Q: A methionine on a strand, surrounded by other greasy side chains, marks this site on the thiamin pyrophosphokinase thiamin-binding domain-containing protein of Candidatus Atribacteria bacterium 4572_76. How does a nanobody meet it?
Target: MTAFIKEPGLEMGIIEREKIFFRKIGAGLSLIPLDEKVSGVTITGCKYSLEAGSLLRYKTRGISNIIEQEKAVITVENGLLSYVLNNDISSSTIPD
Starting nanobody: QVQLQESGGGLVQAGDSLRLSCTTSGSTSNIFLIGWFRQAPGEEREFGASIWIDGSTYYADSVKGRFTISRDNAKNTVYLQMNSLKAEDTAVYYCAAWGFSPRNPHDILDYWGQGTQVTVSS

The two are predicted to dock like this:
């Protein structure tokens, strides 16, 4: 099997309904709406929480979210949401 | 900066095929996601297809089975092969890219092309 090759500590994917992260305290978590508006978004276990809110495809709110609990949960009611998780950013091989 | 240039749009008849190209230039090493979106007059810009740095692809239901996204890394180009075109595919097609900010590597930046018109007539 030719496996997907990605940088250590970097994960990416799609959230259609729910994504749960375990044991990722300290990881950076970025959410990227692929639809213009993604609604019913709930974020728990992260520095910045959200309950049934909306994400627009681009926002200028500053830095990404950070996972702060052993279990972090993202749920989505409508729309296609993607994520980038980076939990190994102290390495000298981090892309600049 | 990253610059995106779409090409390949035009006027075609229903049932025809058309291939769009999205060429990326500039500081492209941090790009991890490229996608195609489309906007018909009076409509919101709609997701069509995406391709990720790991080669994974995702499609909107409205184009699944008819459109194929692919990437040629040597040419810094992403293609959208559109087969069995229908009148409802008429739209301006936009290429977009997402990448890590070189100034703040935890930030995500998005870049958009100017769009290319695809018109499908009977």
């Amino acid at each position: 099997m030719t496996a997907f090759i990605k940088e250590p500590g970097l994960e990416m994917g799609i959230i259609e309904r729910e994504k749960i992260f375990f044991r990722k305290i300290g990881a950076g978590l970025s959410l990227i709406p692929l639809d213009e508006k993604v609604s019913g978004v709930t974020i728990t276990g992260c520095k910045y929480s959200l309950e049934a809110g909306s994400l627009l495809r681009y926002k200028t709110r500053g830095i990404s979210n950070i996972i702060e609990q052993e279990k972090a949960v993202i749920t989505v009611e409508n729309g296609l949401l993607s994520y980038v998780l980076n939990n190994d950013i102290s390495s000298s091989t981090i892309p600049d | 900066q990253v610059q995106l240039q779409e090409s390949g749009g035009g006027l075609v008849q229903a049932g025809d095929s058309l291939r769009l190209s999205c060429t990326t230039s500039g500081s492209t090493s941090n790009i991890f996601l490229i996608g195609w979106f489309r906007q018909a007059p009076g409509e919101e810009r709609e997701f069509g297809a995406s391709i990720w740095i790991d080669g994974s692809t995702y499609y909107a239901d409205s184009v699944k089975g008819r459109f194929t996204i692919s990437r040629d890394n040597a040419k810094n180009t992403v293609y959208l092969q559109m087969n069995s075109l229908k009148a409802e595919d008429t739209a301006v097609y936009y290429c977009a890219a997402w990448g890590f900010s070189p100034r703040n590597p935890h930030d995500i930046l998005d870049y958009w092309g100017q769009g290319t018109q695809v018109t499908v007539s009977s």

A: Nanobody Phe32, Trp52 and Ile53 gather around that methionine, target Met12, while CDR3 covers nearby strands and the framework reaches target Arg57. Numbering is sequential along each chain, not by an antibody scheme. Every structure and outcome here is predicted, and none rests on a binding measurement.

Q: The first step is p.Ile108Val in CDR3, where isoleucine rests against target Ser30 and Ile32. What happens?

A: Predicted binding is improved, making this the best design so far. Val108 forms a backbone-to-backbone hydrogen bond with target Gly62, which nanobody Asp107 now also contacts. The smaller side chain may let the loop settle closer.

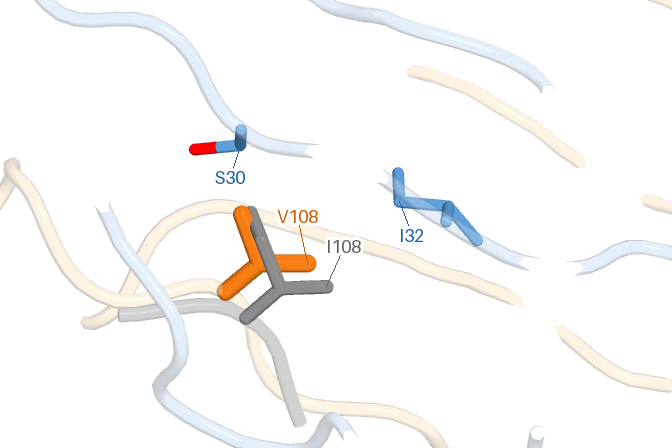
The p.Ile108Val substitution beside target Ser30 and Ile32, with the old side chain gray, the new one orange and target residues blue. Here and below, any dashes link polar atoms that lie close in one sampled model; the text follows the consensus of the predictions, so the two can differ.

Q: What about p.Tyr58Phe with p.His106Asn? The CDR2 tyrosine lies against target Ile14, and the CDR3 histidine now only grazes target Ser30 and Ser64.

A: Predicted affinity is essentially unchanged, so neither is kept. Phe58 contacts target Ile14 and Leu80, and Asn106 hydrogen-bonds through backbone to target Ser64. The tyrosine hydroxyl seems dispensable.

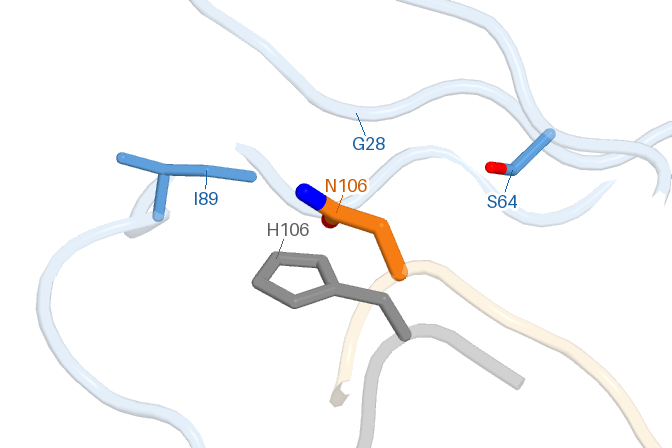
The p.His106Asn substitution with target Gly28, Ser64 and Ile89.

Q: Asp110 in CDR3 brushes target Arg61. How does p.Asp110Ser fare?

A: It leaves predicted binding about where it was and is set aside. Serine has no lasting contact, and nanobody Asp107 leaves target Gly62. The aspartate's charge apparently contributes little.

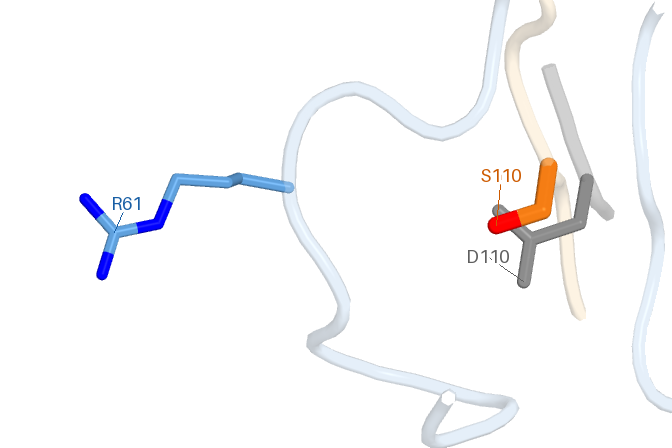
The p.Asp110Ser substitution near target Arg61.

Q: And p.Asp110Leu, replacing that same aspartate, with p.Ser29Arg in CDR1, where serine skims target Ala3?

A: The pair is computed to be neutral and is not retained. Leu110 leans on target Arg57, while Arg29 finds no stable partner. The nanobody shifts, and its Asp107 and Val108 both lose their links to target Gly62, so gains and losses may cancel.

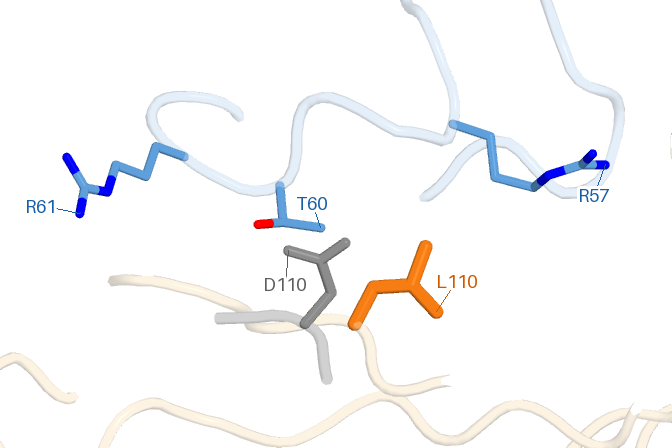
The p.Asp110Leu substitution with target Arg57, Thr60 and Arg61.

Q: Next come p.Ile34Thr in CDR1 and p.Ile53Ser in CDR2. In the best design so far, both isoleucines contact target Phe4, and Ile53 also meets target Ile5, Lys6 and Met12.

A: Predicted binding is unchanged, and both isoleucines stay. Thr34 loses steady contact, and Ser53 just reaches target Met12. The contacts do not explain why shedding so much packing costs so little.

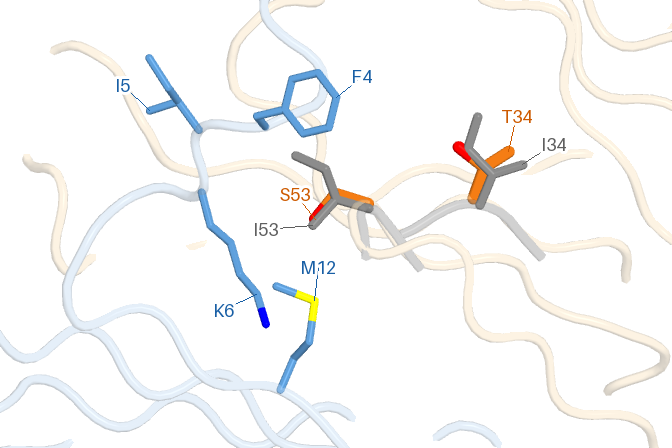
The p.Ile53Ser and p.Ile34Thr substitutions with target Phe4, Ile5, Lys6 and Met12.

Q: Leu109 in CDR3 has only a glancing contact with target Arg61. What does p.Leu109Arg do?

A: Predicted affinity holds level, and leucine remains. Arg109 makes no persistent contact, and nanobody Asp107 again leaves target Gly62. The new charge probably points into solvent.

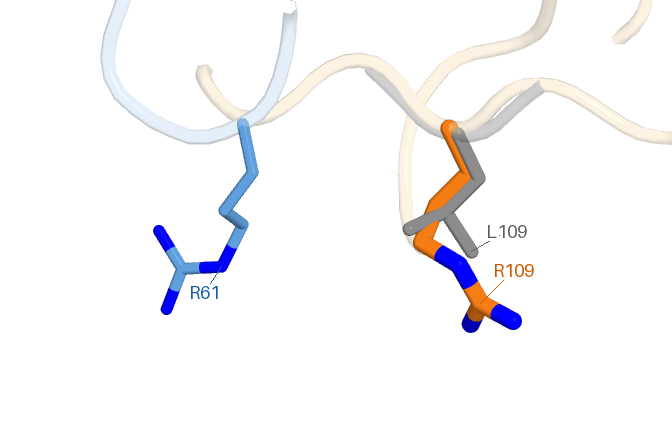
The p.Leu109Arg substitution near target Arg61.

Q: What of p.Ile53Gln, replacing the isoleucine against target Phe4, Ile5, Lys6 and Met12?

A: No real change in affinity is expected, so it is passed over. Glutamine keeps target Phe4, Ile5 and Met12, presumably through its methylene groups. Nanobody Thr28 gains target Ala3, while nanobody Phe100 packs against target Ile5 and nanobody Ile31 forms a backbone hydrogen bond with it. Burying a polar amide may offset these additions.

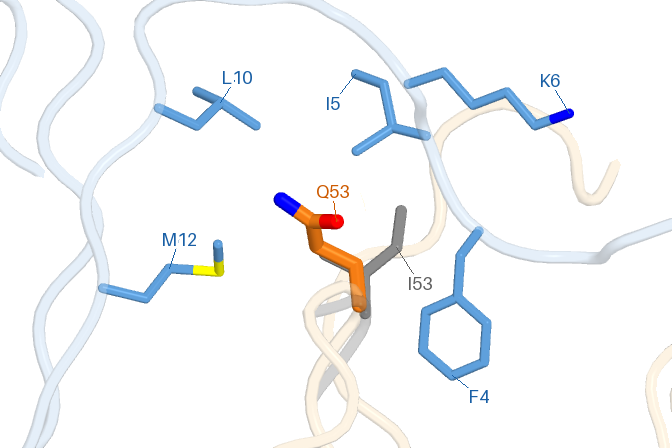
The p.Ile53Gln substitution with target Phe4, Ile5, Lys6, Leu10 and Met12.

Q: Asp107 in CDR3 sits against target Gly62. What follows from p.Asp107Gly?

A: This design is predicted to bind more weakly, so aspartate stays. Gly107 only brushes target Ser64, and the nanobody changes position. Earlier steps lose the Gly62 contact without penalty, so the likelier cause is that glycine loosens the loop.

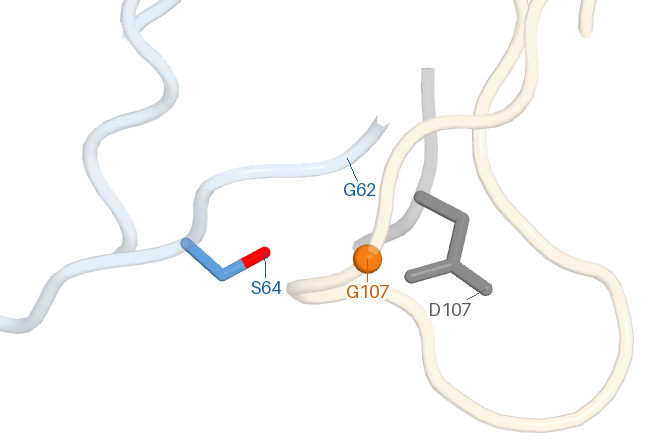
The p.Asp107Gly substitution with target Gly62 and Ser64.

Q: How about p.Ile34Val, at the CDR1 isoleucine touching target Phe4?

A: The computed effect on binding is negligible, and it is not adopted. Valine, like threonine, falls short of steady contact, suggesting that this packing is a minor contribution.

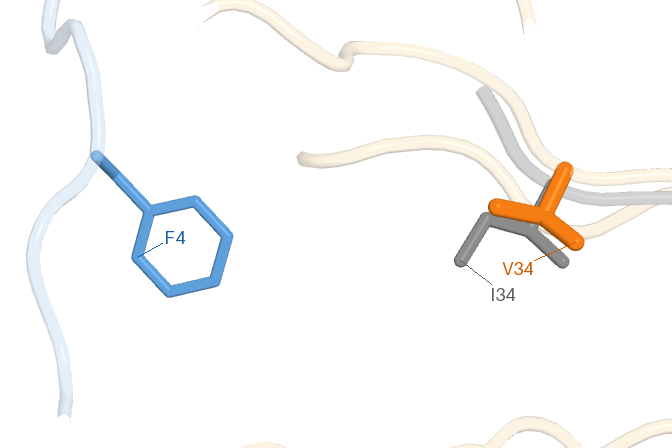
The p.Ile34Val substitution near target Phe4.

Q: Ile53 still lies against target Phe4, Ile5, Lys6 and Met12. What does p.Ile53Phe give?

A: Predicted affinity increases, and this becomes the best design so far. Phe53 spans target Phe4, Ile5, Leu10, Glu11 and Met12, and nanobody Trp52 gains target Val84. Nanobody Ile31 and Phe100 engage target Ile5, as they do with glutamine. That points to the ring itself as the likely advantage, since its broad nonpolar face suits this mostly hydrophobic patch.

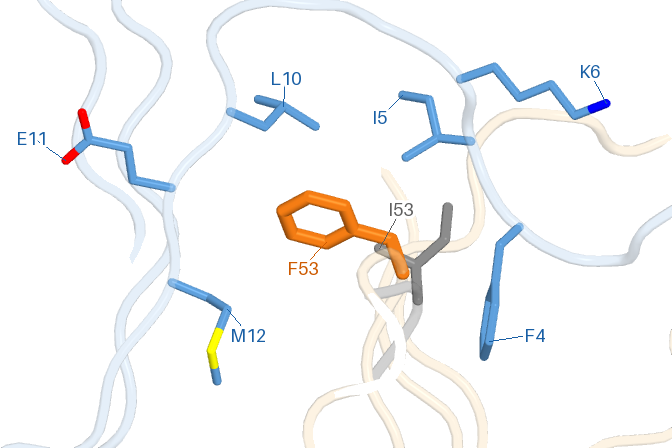
The p.Ile53Phe substitution with target Phe4, Ile5, Lys6, Leu10, Glu11 and Met12.

Q: Now p.Asn30Gly in CDR1 comes with p.Asp110Gln. The asparagine grazes target Ile5, and the aspartate at this point lightly touches target Arg57 and Thr60.

A: Together they are expected to enhance affinity, and both join the best design so far. Gly30 still only grazes target Ile5, while Gln110 hydrogen-bonds to the backbone of target Arg57. Glutamine offers reach and a donor group, a combination that aspartate, serine and leucine lack. Glycine might also ease a CDR1 turn, so neither substitution can take the credit alone.

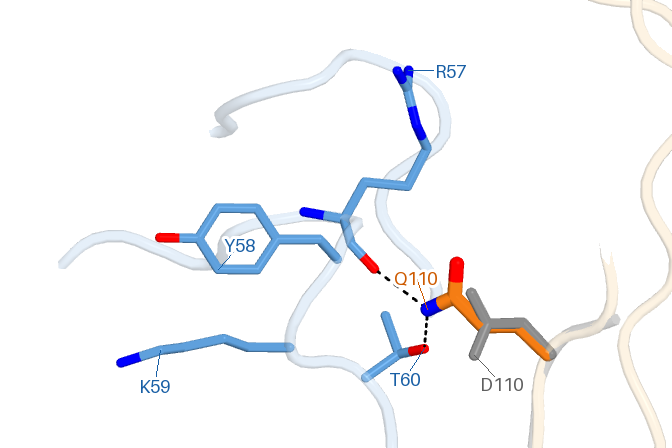
The p.Asp110Gln substitution with target Arg57, Tyr58, Lys59 and Thr60.

Q: What about p.Ser29Thr with p.Ser56Val? Ser29 now skims target Thr2, Phe4 and Ile5, and Ser56 in CDR2 skims target Met12.

A: Predicted binding is reduced, and both serines stay. Val56 packs against target Met12 and Thr29 remains marginal, but nanobody Thr28 loses a hydrogen bond to the backbone of target Thr2. That loss may outweigh the added packing, though either substitution could be responsible.

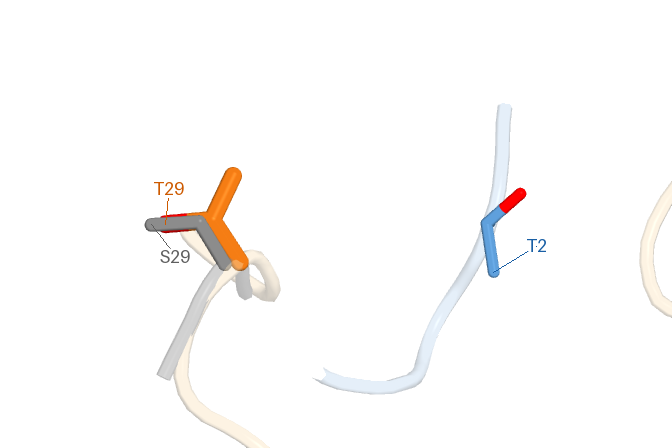
The p.Ser29Thr substitution near target Thr2.

Q: Consider p.Leu33Tyr with p.Asp54Ile. The CDR1 leucine lightly touches target Phe4, Ile32 and Leu34, and the CDR2 aspartate brushes target Met12.

A: Predicted affinity decreases sharply, and the pair is dropped. No reliable binding arrangement emerges, so new contacts cannot be described. Tyrosine may crowd the interface, or isoleucine may distort the CDR2 turn.

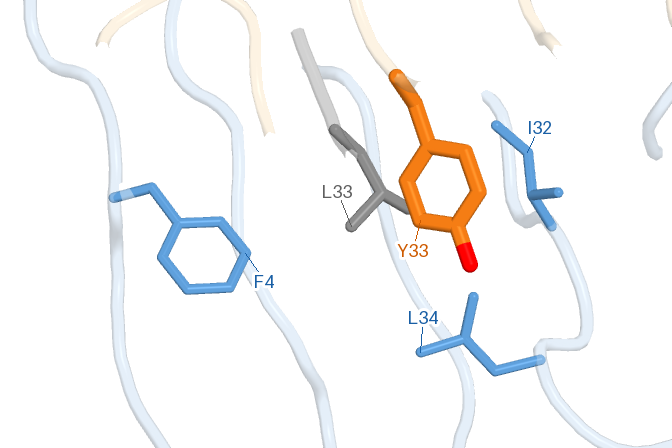
The p.Leu33Tyr substitution with target Phe4, Ile32 and Leu34.

Q: Val108 now makes light contact with target Ser30, Ile32, Thr60, Ile63 and Ser64. How does p.Val108Gln compare?

A: Predicted binding is much the same, so valine is retained. Gln108 lies against target Ile32. The position seems to accept a longer polar side chain, perhaps because it is partly exposed.

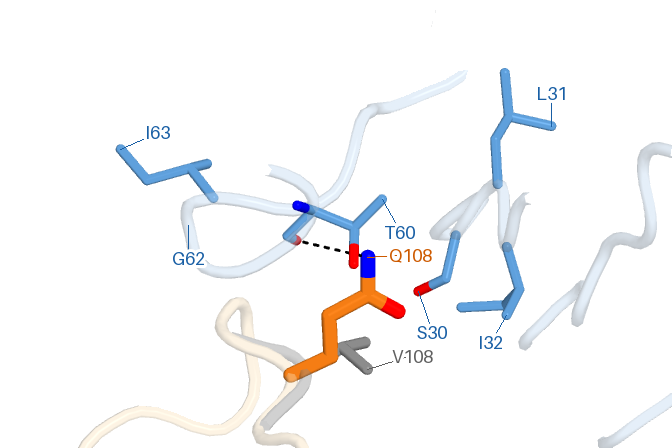
The p.Val108Gln substitution with target Ser30, Leu31, Ile32, Thr60, Gly62 and Ile63.

Q: Phe32 in CDR1 rests on target Ile32 and Val84. What is the effect of p.Phe32Tyr?

A: It is computed to be strongly unfavorable, and phenylalanine stays. Tyrosine touches the same residues, so contacts alone do not account for this. Plausibly its hydroxyl is forced into a tight nonpolar space with no hydrogen-bonding partner.

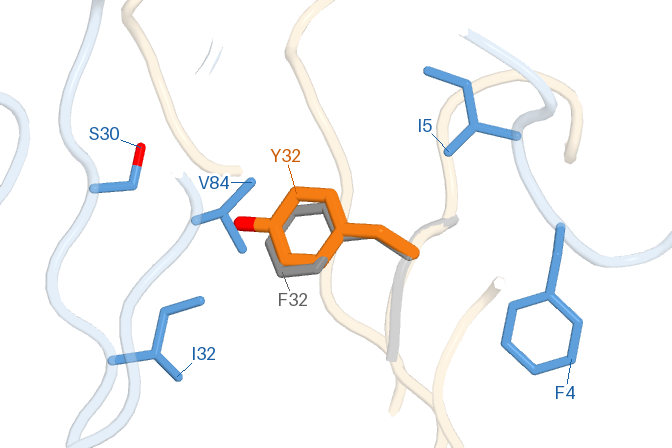
The p.Phe32Tyr substitution with target Phe4, Ile5, Ser30, Ile32 and Val84.

Q: And p.Phe53Gly with p.Asp54Glu? The ring covers target Phe4, Ile5, Leu10, Glu11 and Met12, while the aspartate grazes Met12.

A: The pair is expected to reduce affinity and is discarded. Gly53 only skims the patch, and Glu54 brushes target Lys6 and Met12. Nanobody Trp52 loses target Val84, and nanobody Phe100 loses target Leu10. Removing the ring probably loosens the whole cluster, although the glutamate may contribute.

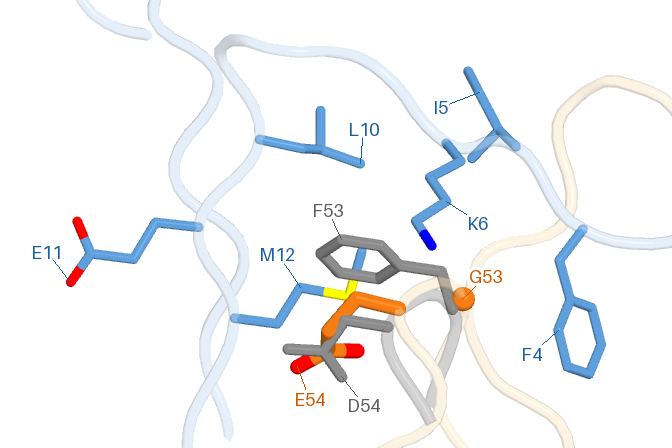
The p.Phe53Gly and p.Asp54Glu substitutions with target Phe4, Ile5, Lys6, Leu10, Glu11 and Met12.

Q: Which design comes out best overall?

A: The one carrying p.Asn30Gly, p.Ile53Phe, p.Ile108Val and p.Asp110Gln. It is predicted to bind much more tightly than the starting nanobody, and its interface is modelled with confidence.
Final nanobody: QVQLQESGGGLVQAGDSLRLSCTTSGSTSGIFLIGWFRQAPGEEREFGASIWFDGSTYYADSVKGRFTISRDNAKNTVYLQMNSLKAEDTAVYYCAAWGFSPRNPHDVLQYWGQGTQVTVSS

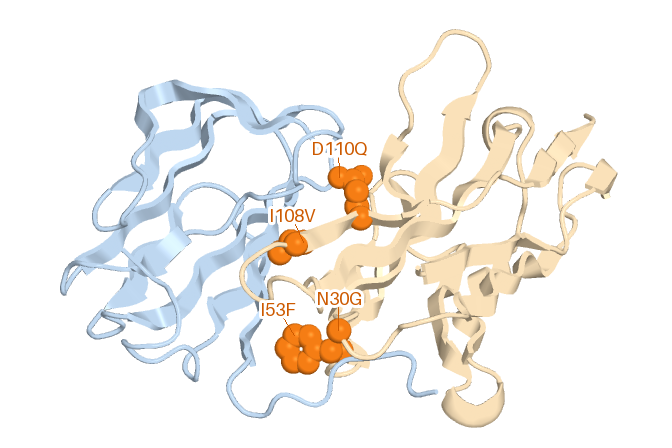
The whole final complex, with the target pale blue, the nanobody pale orange and side chains that differ from the start as orange spheres.

Q: So what does this target want from a binder?

A: The predictions favor nonpolar rings over target Phe4, Ile5, Leu10, Met12, Ile32 and Val84. In the nanobody, that means phenylalanine at 32 and 53, supported by Trp52, Trp98 and Phe100. Framework Phe47 covers target Leu34 and Leu80, and Phe37 meets target Arg57, though these and the supporting rings are never varied.

Around this core, the favored design hydrogen-bonds to the target's backbone, with nanobody Thr28 reaching target Thr2, Ile31 reaching target Ile5 and Gln110 reaching target Arg57, the last introduced together with Gly30. Valine is preferred to isoleucine at 108, where glutamine also serves. Nanobody positions 34, 58, 106 and 109 tolerate the alternatives tried.

The predictions argue most strongly against tyrosine at nanobody position 32 and against Tyr33 combined with Ile54. They also disfavor Gly107, Gly53 combined with Glu54, and Thr29 combined with Val56.